Interviewer: The target is large ribosomal subunit protein uL4 from Actinomycetota.

Target sequence: MVHGPKPRDYSQRTPKKMIAAALRGALSDRARNGRIHAVTELVTGQTPSTKSAKAFLGTLTERKQVLVVIGRADETGAKSVRNLPGVHILAPDQLNTYDVLRADDVVFSVEALNAYIGANTQQQEVSS

Starting minibinder: QKLKKLKKKKKRRYILILEYDKNGNMSYKLEEIKKSYYFFPGIMIFKESSYTGYYPFEASSEKEIERKYKKFKKKSKEYFELWKKFMELIKKNQ

Co-folded model of the target and the binder:
């Protein structure tokens, strides 16, 4: 699949703004359906735990495909979820339309969410 | 029963549920968690017109419950502003 719902070959001329708008559209779709989650942390404490992370994600959603967005420094969180089936991990700057649309639910850490917002706020100021 | 004092000091688990609508109106519900649930960090569900925060905590007294409620209420307003920024950003059309 070349980019899921996107037209073929159009990407060679796609401006950065159109790519960013597609990502925002995908996130908006997931938010409309109550599929965007923000968490203060994936696991409590400093010890990775796949069992705890599995139980925690199970309280958020019964759906199978979960995109987890966390900062690169969150090693405990990453180690806790990376081996769970259906979980895909991204840093906030790796967020993209394809992975969002593949996922049934998107789970941000608060830190990663702030990083995404911060990186994209300058476009908001231009549109005023 | 000679253990009633210990039972009154026993930690219980609660969940604070806070909801903000798009206008900033807040409502809340506090419930005791009776089942043995995995204790989890705070969760927020971001919806188009509202957000809901779920904050589990342990407490052994009403004074401790009030302290935790005030703490989470304050944090929840910070998270409401985060929700607003996120929704404004993702609703931008090109």
């Amino acid at each position: 699949m070349v980019h899921g719902p996107k037209p073929r070959d159009y990407s060679q001329r796609t401006p950065k703004k159109m790519i960013a708008a597609a990502l925002r559209g995908a996130l908006s779709d997931r938010a409309r359906n109550g599929r965007i989650h923000a968490v203060t942390e994936l696991v409590t404490g400093q010890t990775p735990s796949t069992k705890s992370a599995k139980a925690f994600l199970g309280t958020l959603t019964e759906r199978k495909q979960v995109l987890v967005v966390i900062g690169r420094a969150d090693e405990t969180g990453a180690k806790s979820v990376r081996n769970l089936p259906g979980v895909h991990i991204l840093a906030p700057d790796q967020l993209n339309t394809y992975d969002v649309l593949r996922a049934d639910d998107v789970v941000f850490s608060v830190e990663a969410l702030n990083a995404y917002i911060g990186a994209n706020t300058q476009q908001q100021e231009v549109s005023s | 029963q000679k253990l009633k004092k210990l039972k009154k000091k026993k930690k219980r688990r609660y969940i604070l549920i806070l909801e903000y609508d798009k206008n900033g109106n807040m409502s809340y519900k506090l419930e005791e968690i009776k089942k043995s649930y995995y204790f989890f960090p705070g969760i927020m569900i971001f919806k188009e017109s509202s957000y809901t925060g779920y904050y589990p905590f342990e407490a052994s007294s009403e004074k401790e419950i009030e302290r935790k409620y005030k703490k989470f209420k304050k944090k929840s307003k910070e998270y409401f502003e985060l929700w607003k920024k996120f929704m404004e950003l993702i609703k931008k059309n090109q």

Designer: Every structure and binding outcome here is a computational prediction, not a measurement.

Interviewer: What happens with Y79N, F86I and L89Y in the binder?

Designer: The design is predicted to bind much more weakly than the start. In the original helix, Y79 rests on target T40 and V110, F86 on target L27, I36, L113, Y116 and I117, and L89 on target R24, Y116, I117 and N120. Reshaping this largely nonpolar face probably spoils its fit, but the variant cannot be placed reliably.

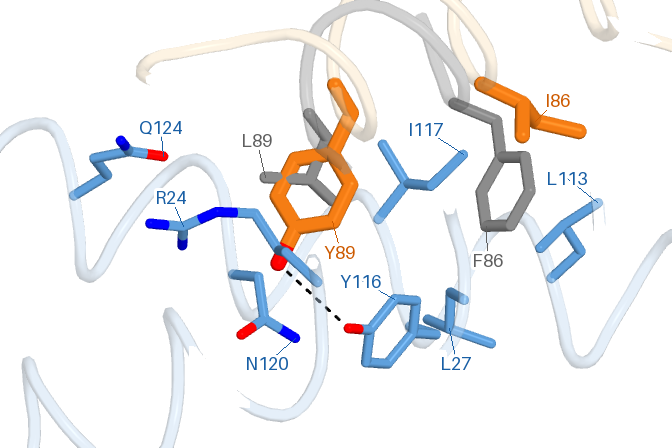
Binder L89Y and F86I near target R24, L113, Y116 and I117, with old side chains gray, new ones orange and target residues blue. Here and below, any dashes link polar atoms that lie close in one sampled model; some don't hold up in repeat predictions, and the text doesn't count them.

Interviewer: How about F46Y, L82I and I90Q?

Designer: The modelled interface deteriorates sharply. Originally, strand residue F46 covers target A38 and L113, while in the helix L82 meets target L113, N114 and I117, and I90 meets target R24, L27 and S28. Added polar groups may suit these surfaces poorly, though there is no dependable binding arrangement to inspect.

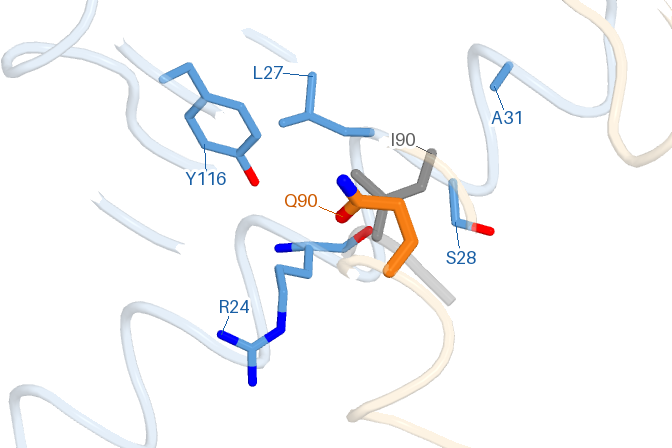
Binder I90Q beside target R24, L27 and S28.

Interviewer: And E48D, F86L and L89Y?

Designer: That is expected to be a far weaker binder. Its position on the target is uncertain. Binder loop residue E48 only grazes target A31 and R32 beforehand, so I suspect the helix replacements, which remove the well-surrounded ring at 86 and add bulk at 89.

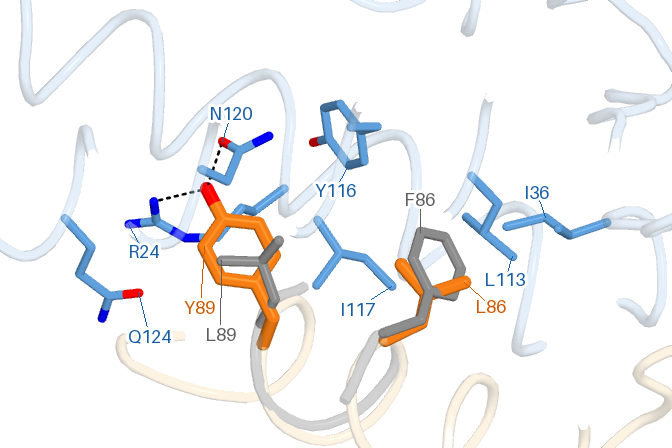
Binder L89Y and F86L near target I36, L113, Y116 and I117.

Interviewer: What do E88Y and K92N do?

Designer: Together they are predicted to be neutral, so the start remains the working design. Near the end of the binder helix, E88 brushes target Q124 and K92 lies against it. Neither new residue keeps a consistent contact, suggesting that this edge contributes little.

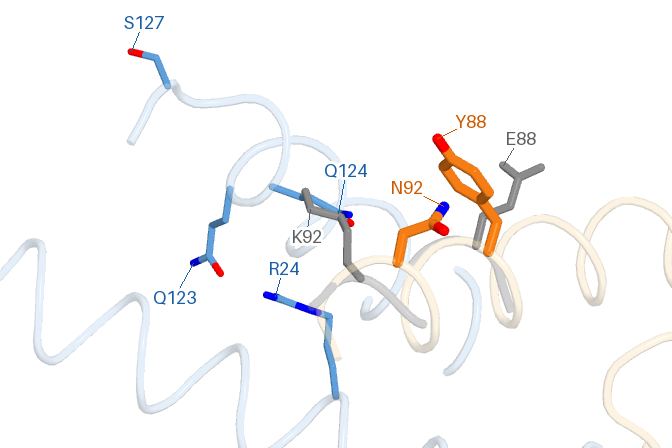
Binder K92N and E88Y near target Q123, Q124 and S127.

Interviewer: What about I43L, Y79F and F86W?

Designer: This design underperforms in silico. On the binder strand, L43 keeps target L60 but trades F56 for H37. Binder F79 still meets target T40 and V110 without the hydroxyl. The larger W86 reaches target F108 and leaves I117, while binder M87 loses target A31 and I90 loses target R24. Tryptophan may be pushing its helix neighbours away.

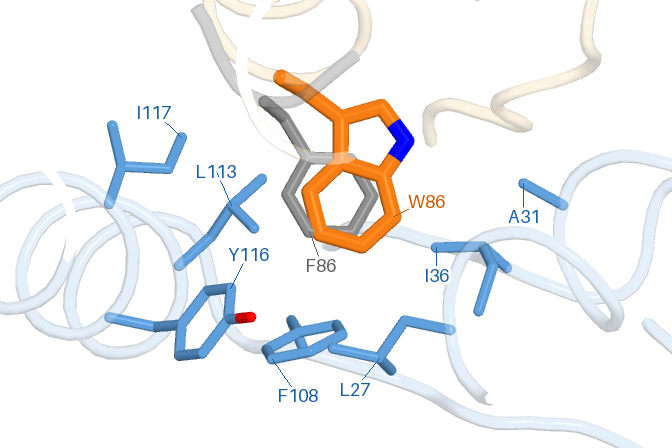
Binder F86W among target L27, I36, F108, L113 and Y116.

Interviewer: How does L82K with L89V fare?

Designer: The pair is predicted to be strongly deleterious. No trustworthy complex emerges. Lysine brings a charge where binder L82 lies against target L113 and I117, and valine shortens the side chain that reaches target Y116. Either could undermine the helix's fit.

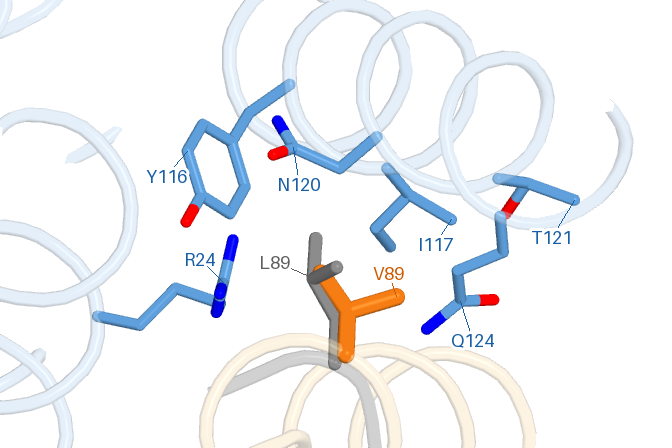
Binder L89V near target R24, Y116, I117 and N120.

Interviewer: And P41H with F46K?

Designer: Predicted binding is about unchanged, and neither is kept. Binder P41 touches target E41, T44 and F56, whereas histidine retains only F56. K46 merely skims target G34, giving up phenylalanine's packing and its backbone hydrogen bond to target I36. Binder G42 loses a backbone bond to target T40, and I43 moves from target F56 and L60 to A38. The contacts do not explain why these losses cost so little.

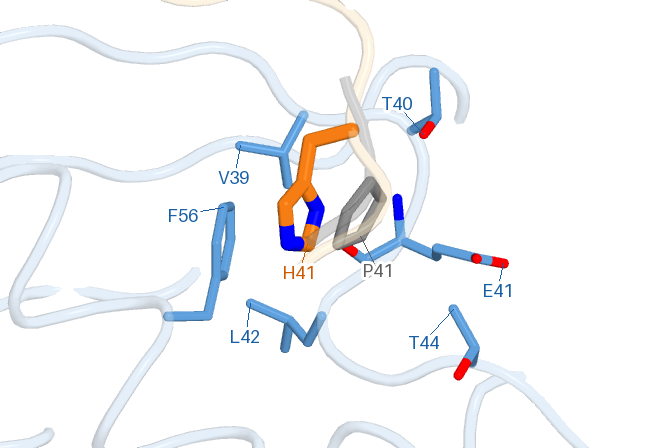
Binder P41H near target E41, T44 and F56.

Interviewer: What comes of F86P and L89A?

Designer: Binding is predicted to be much weaker. The binder has no reliable placement. Proline removes the aromatic ring and tends to disrupt helices, while alanine offers little to target Y116 and I117, so both shape and packing probably suffer.

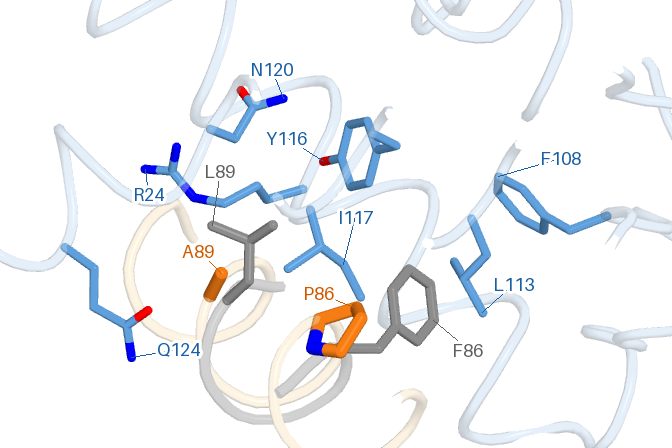
Binder F86P and L89A, overlaid on the earlier design's pose, near target L113, Y116 and I117.

Interviewer: How about F40H and E88D?

Designer: This design is predicted to bind more tightly and becomes the working design. In the binder loop, F40 touches only target F56. Histidine keeps that contact, adds target E41 and T44, and hydrogen bonds to the backbone of target L42, although binder P41 loses target F56. D88 has no lasting contact, so a ring that can both pack and hydrogen bond is the likelier explanation, though the replacements are not separated.

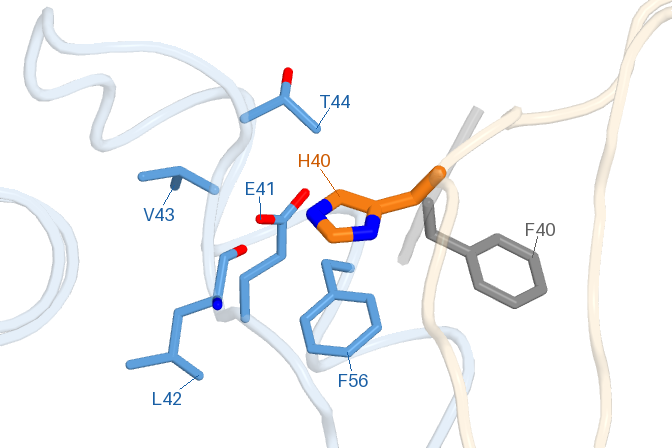
Binder F40H beside target E41, L42, T44 and F56.

Interviewer: From there, what do H40N, M87I and N93Q do?

Designer: The modelled interface deteriorates. Binder N40 retains target F56 but loses histidine's other contacts, including the hydrogen bond, so polarity alone seems insufficient. In the helix, I87 scarcely reaches target A31, where methionine rests, and Q93 loses a faint contact with target A21.

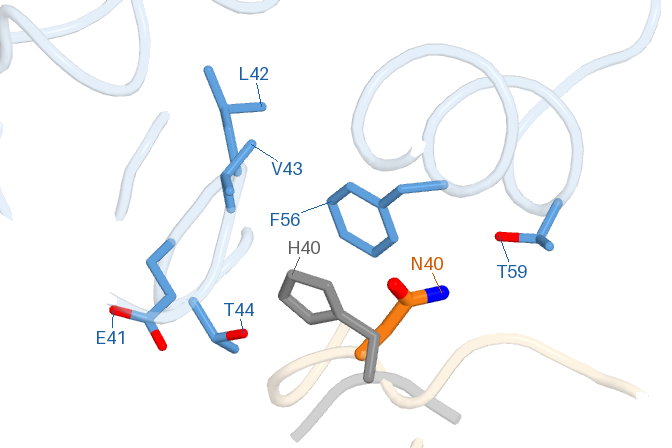
Binder H40N near target E41, L42, T44 and F56.

Interviewer: And I45N with G53I?

Designer: They are predicted to be neutral and are not carried forward. Binder strand position 45 exchanges packing against target L60 for hydrogen bonds to target H37 and the backbone of G34 and I36, perhaps an even trade. Binder position 53 has no stable contact either way, and L82 shifts from target I117 to V110.

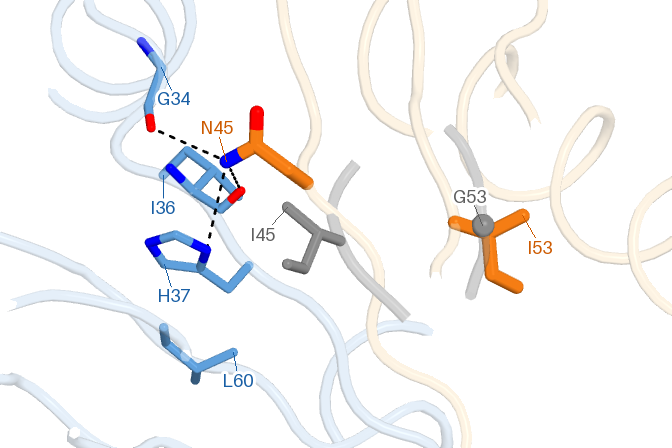
Binder I45N and G53I with target G34, I36, H37 and L60.

Interviewer: What about F46Y and L82F?

Designer: The design underperforms badly in silico. Binder F46 rests on target A38 in the working design, but tyrosine finds no steady partner. F82 keeps target N114 and I117 while losing L113. Binder Y38 also loses target F56, G42 a hydrogen bond to target T40, and F86 target F108. The added bulk may unsettle strand and helix together.

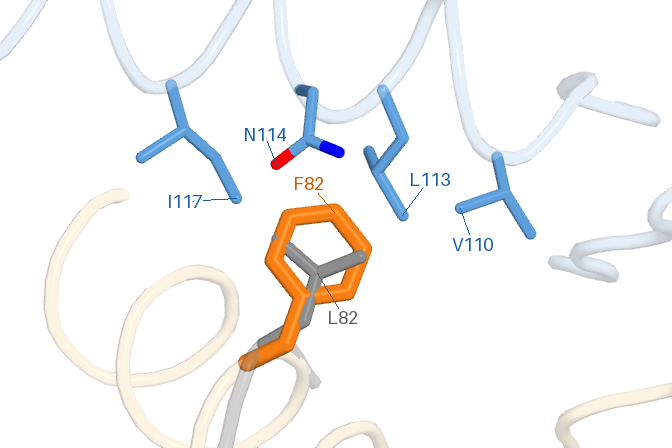
Binder L82F near target L113, N114 and I117.

Interviewer: How do Y38W, E48D and I90T fare?

Designer: The result is expected to be a weaker binder. In the binder loops, W38 adds target S52 to A55 and F56, and D48 forms a backbone hydrogen bond with target A31. However, T90 keeps only target S28, losing R24 and L27, and binder L89 loses target R24 and Y116. The lost helix packing plausibly outweighs the gains.

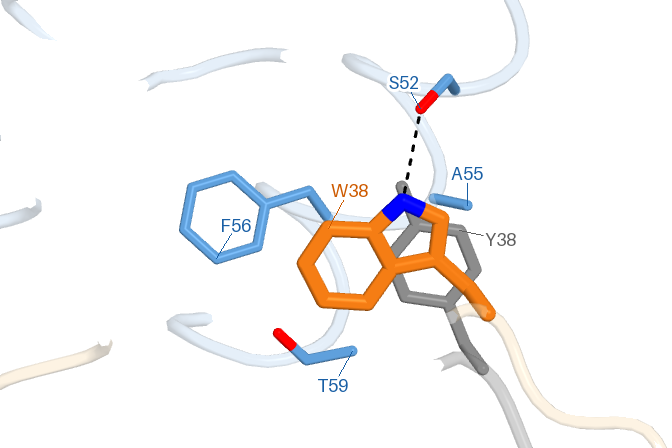
Binder Y38W beside target S52, A55 and F56.

Interviewer: And M44I, E48Y and L89T?

Designer: That combination is predicted to be deleterious. Binder I44 packs against and forms a backbone bond with target A38 but loses T40, while Y48 leans on target R32. The smaller, more polar T89 keeps target Y116 and N120 but loses R24 and I117, a possible cause. Nearby, binder I90 gains target Y116 and F86 loses target F108.

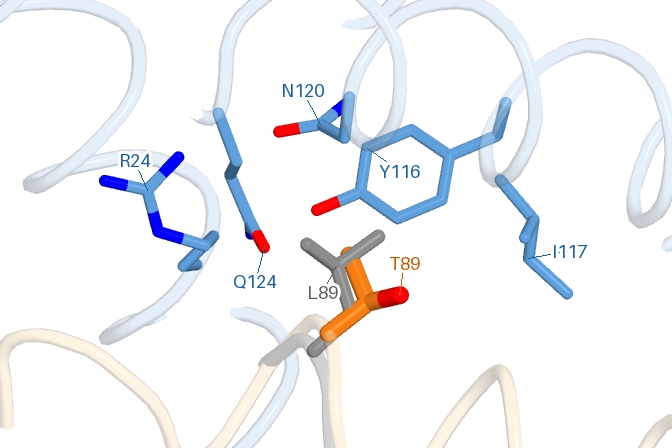
Binder L89T near target R24, Y116, I117 and N120.

Interviewer: What happens with H40W, L89I and I90S?

Designer: The design is predicted to bind far more weakly. Binder W40 touches only target F56, without histidine's hydrogen bond, and binder Y38 loses that same residue. S90 retains only target S28. I89 preserves leucine's partners and adds a backbone hydrogen bond to target R24, so the contacts point more toward binder positions 40 and 90.

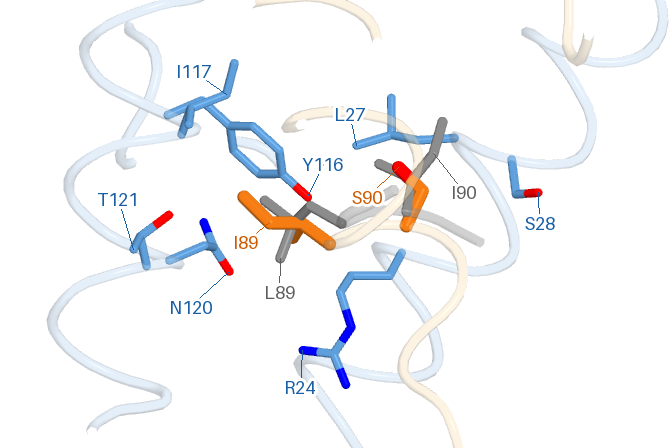
Binder L89I and I90S near target R24, L27, S28 and Y116.

Interviewer: How about Y38N, I90L and K91R?

Designer: It underperforms the working design in silico. Binder Y38 lies on target A55 and F56, whereas asparagine only brushes S52 and A55. L90 keeps isoleucine's partners, R91 loses a marginal contact with target S28, and binder H40 gains target S52. Losing the aromatic surface at 38 may be the main cost.

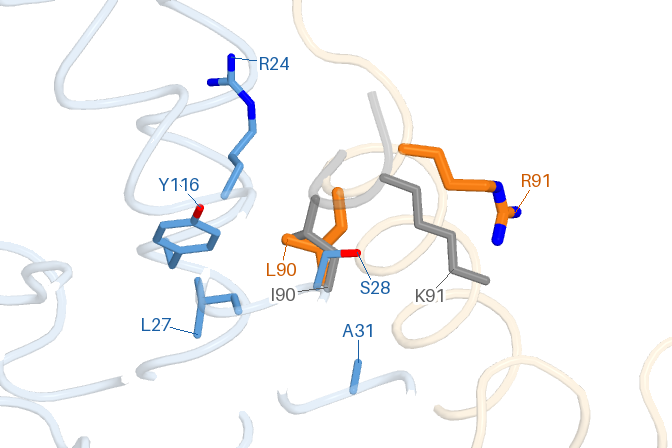
Binder I90L and K91R beside target R24, L27 and S28.

Interviewer: What do G42I, F46L and K85R do?

Designer: The modelled interface improves greatly, and all three enter the working design. Binder I42 keeps glycine's backbone hydrogen bonds to target T40 and adds side-chain packing there. Where F46 touches only target A38, leucine also packs against target I36 and restores the backbone bond to it. R85 settles on target I117, which lysine only grazes. Binder P41 regains target F56 and K47 meets target G34, though F86 loses target F108. A better-seated strand is a reasonable inference, but no replacement can take sole credit.

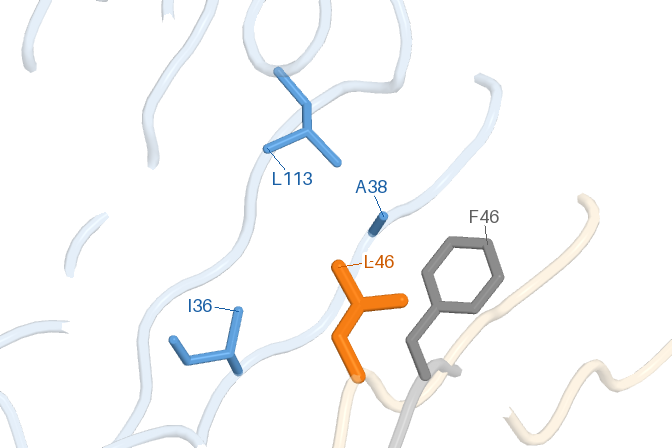
Binder F46L beside target I36, A38 and L113.

Interviewer: From there, what about L46V and K92R?

Designer: This is expected to be a much weaker binder. The shorter V46 hardly reaches target I36, losing the backbone bond and the contact with target A38. Binder I42 loses its hydrogen bonds to target T40 and takes over target F56 from binder P41. R92 moves from a faint touch on target R24 to Q124, and L82 gains target N114, apparently too little to offset the loosened strand.

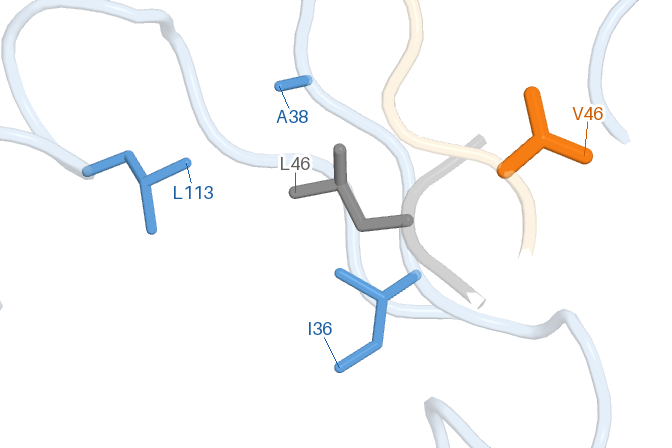
Binder L46V beside target I36, A38 and L113.

Interviewer: And S27V with K73E?

Designer: The pair is predicted to weaken binding. Neither binder position, 27 in a strand or 73 in the helix, consistently touches the target before or after. Binder E48 loses its backbone hydrogen bond with target A31, but the contacts do not reveal why.

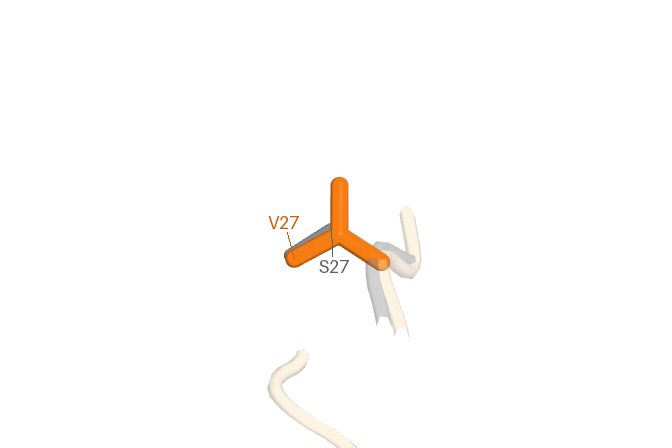
Binder S27V, with no target residue close enough to be drawn.

Interviewer: Which design comes out best overall?

Designer: The one carrying F40H, G42I, F46L, K85R and E88D. It is predicted to bind far more tightly than the start, with a confidently modelled interface.

Final sequence: QKLKKLKKKKKRRYILILEYDKNGNMSYKLEEIKKSYYFHPIIMILKESSYTGYYPFEASSEKEIERKYKKFKKKSKEYFELWKRFMDLIKKNQ

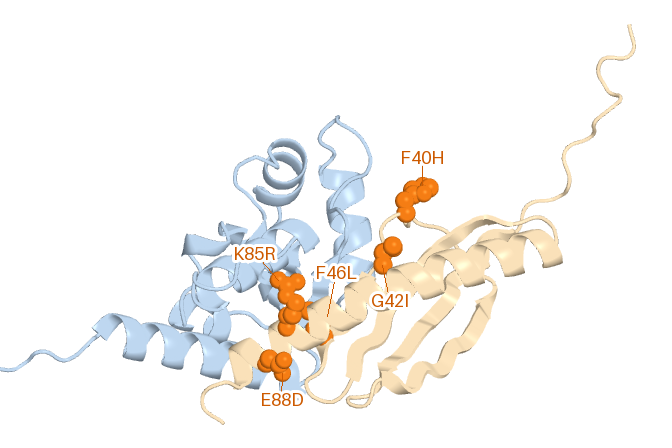
The whole final complex, with the target pale blue, the binder pale orange and side chains that differ from the start as orange spheres.

Interviewer: What does this target want from a binder?

Designer: The predictions favor a strand that pairs with the target's backbone, alongside a helix with a nonpolar face. Binder I42, M44, L46 and E48 form backbone hydrogen bonds with target T40, A38, I36 and A31, respectively. Nonpolar side chains reinforce that pairing, including binder I43 against target F56 and L60. Leucine looks best at 46, where designs with tyrosine or valine fare much worse, although one with lysine is neutral. In the preceding loop, the predictions favor keeping Y38 and H40, though histidine's contacts are not evident in the final model.

On the helix, they favor L82 against target L113, F86 among target I36, L113, Y116 and I117, L89 against target R24, Y116, I117 and N120, and I90 against target R24, L27 and S28. Binder Y79, R85 and M87 extend that face, while 88 and 92 seem less demanding. The predictions argue against resizing F86, adding charge or bulk at 82, or putting small or polar residues at 89 and 90. Because every design combines replacements, each of these preferences remains an inference.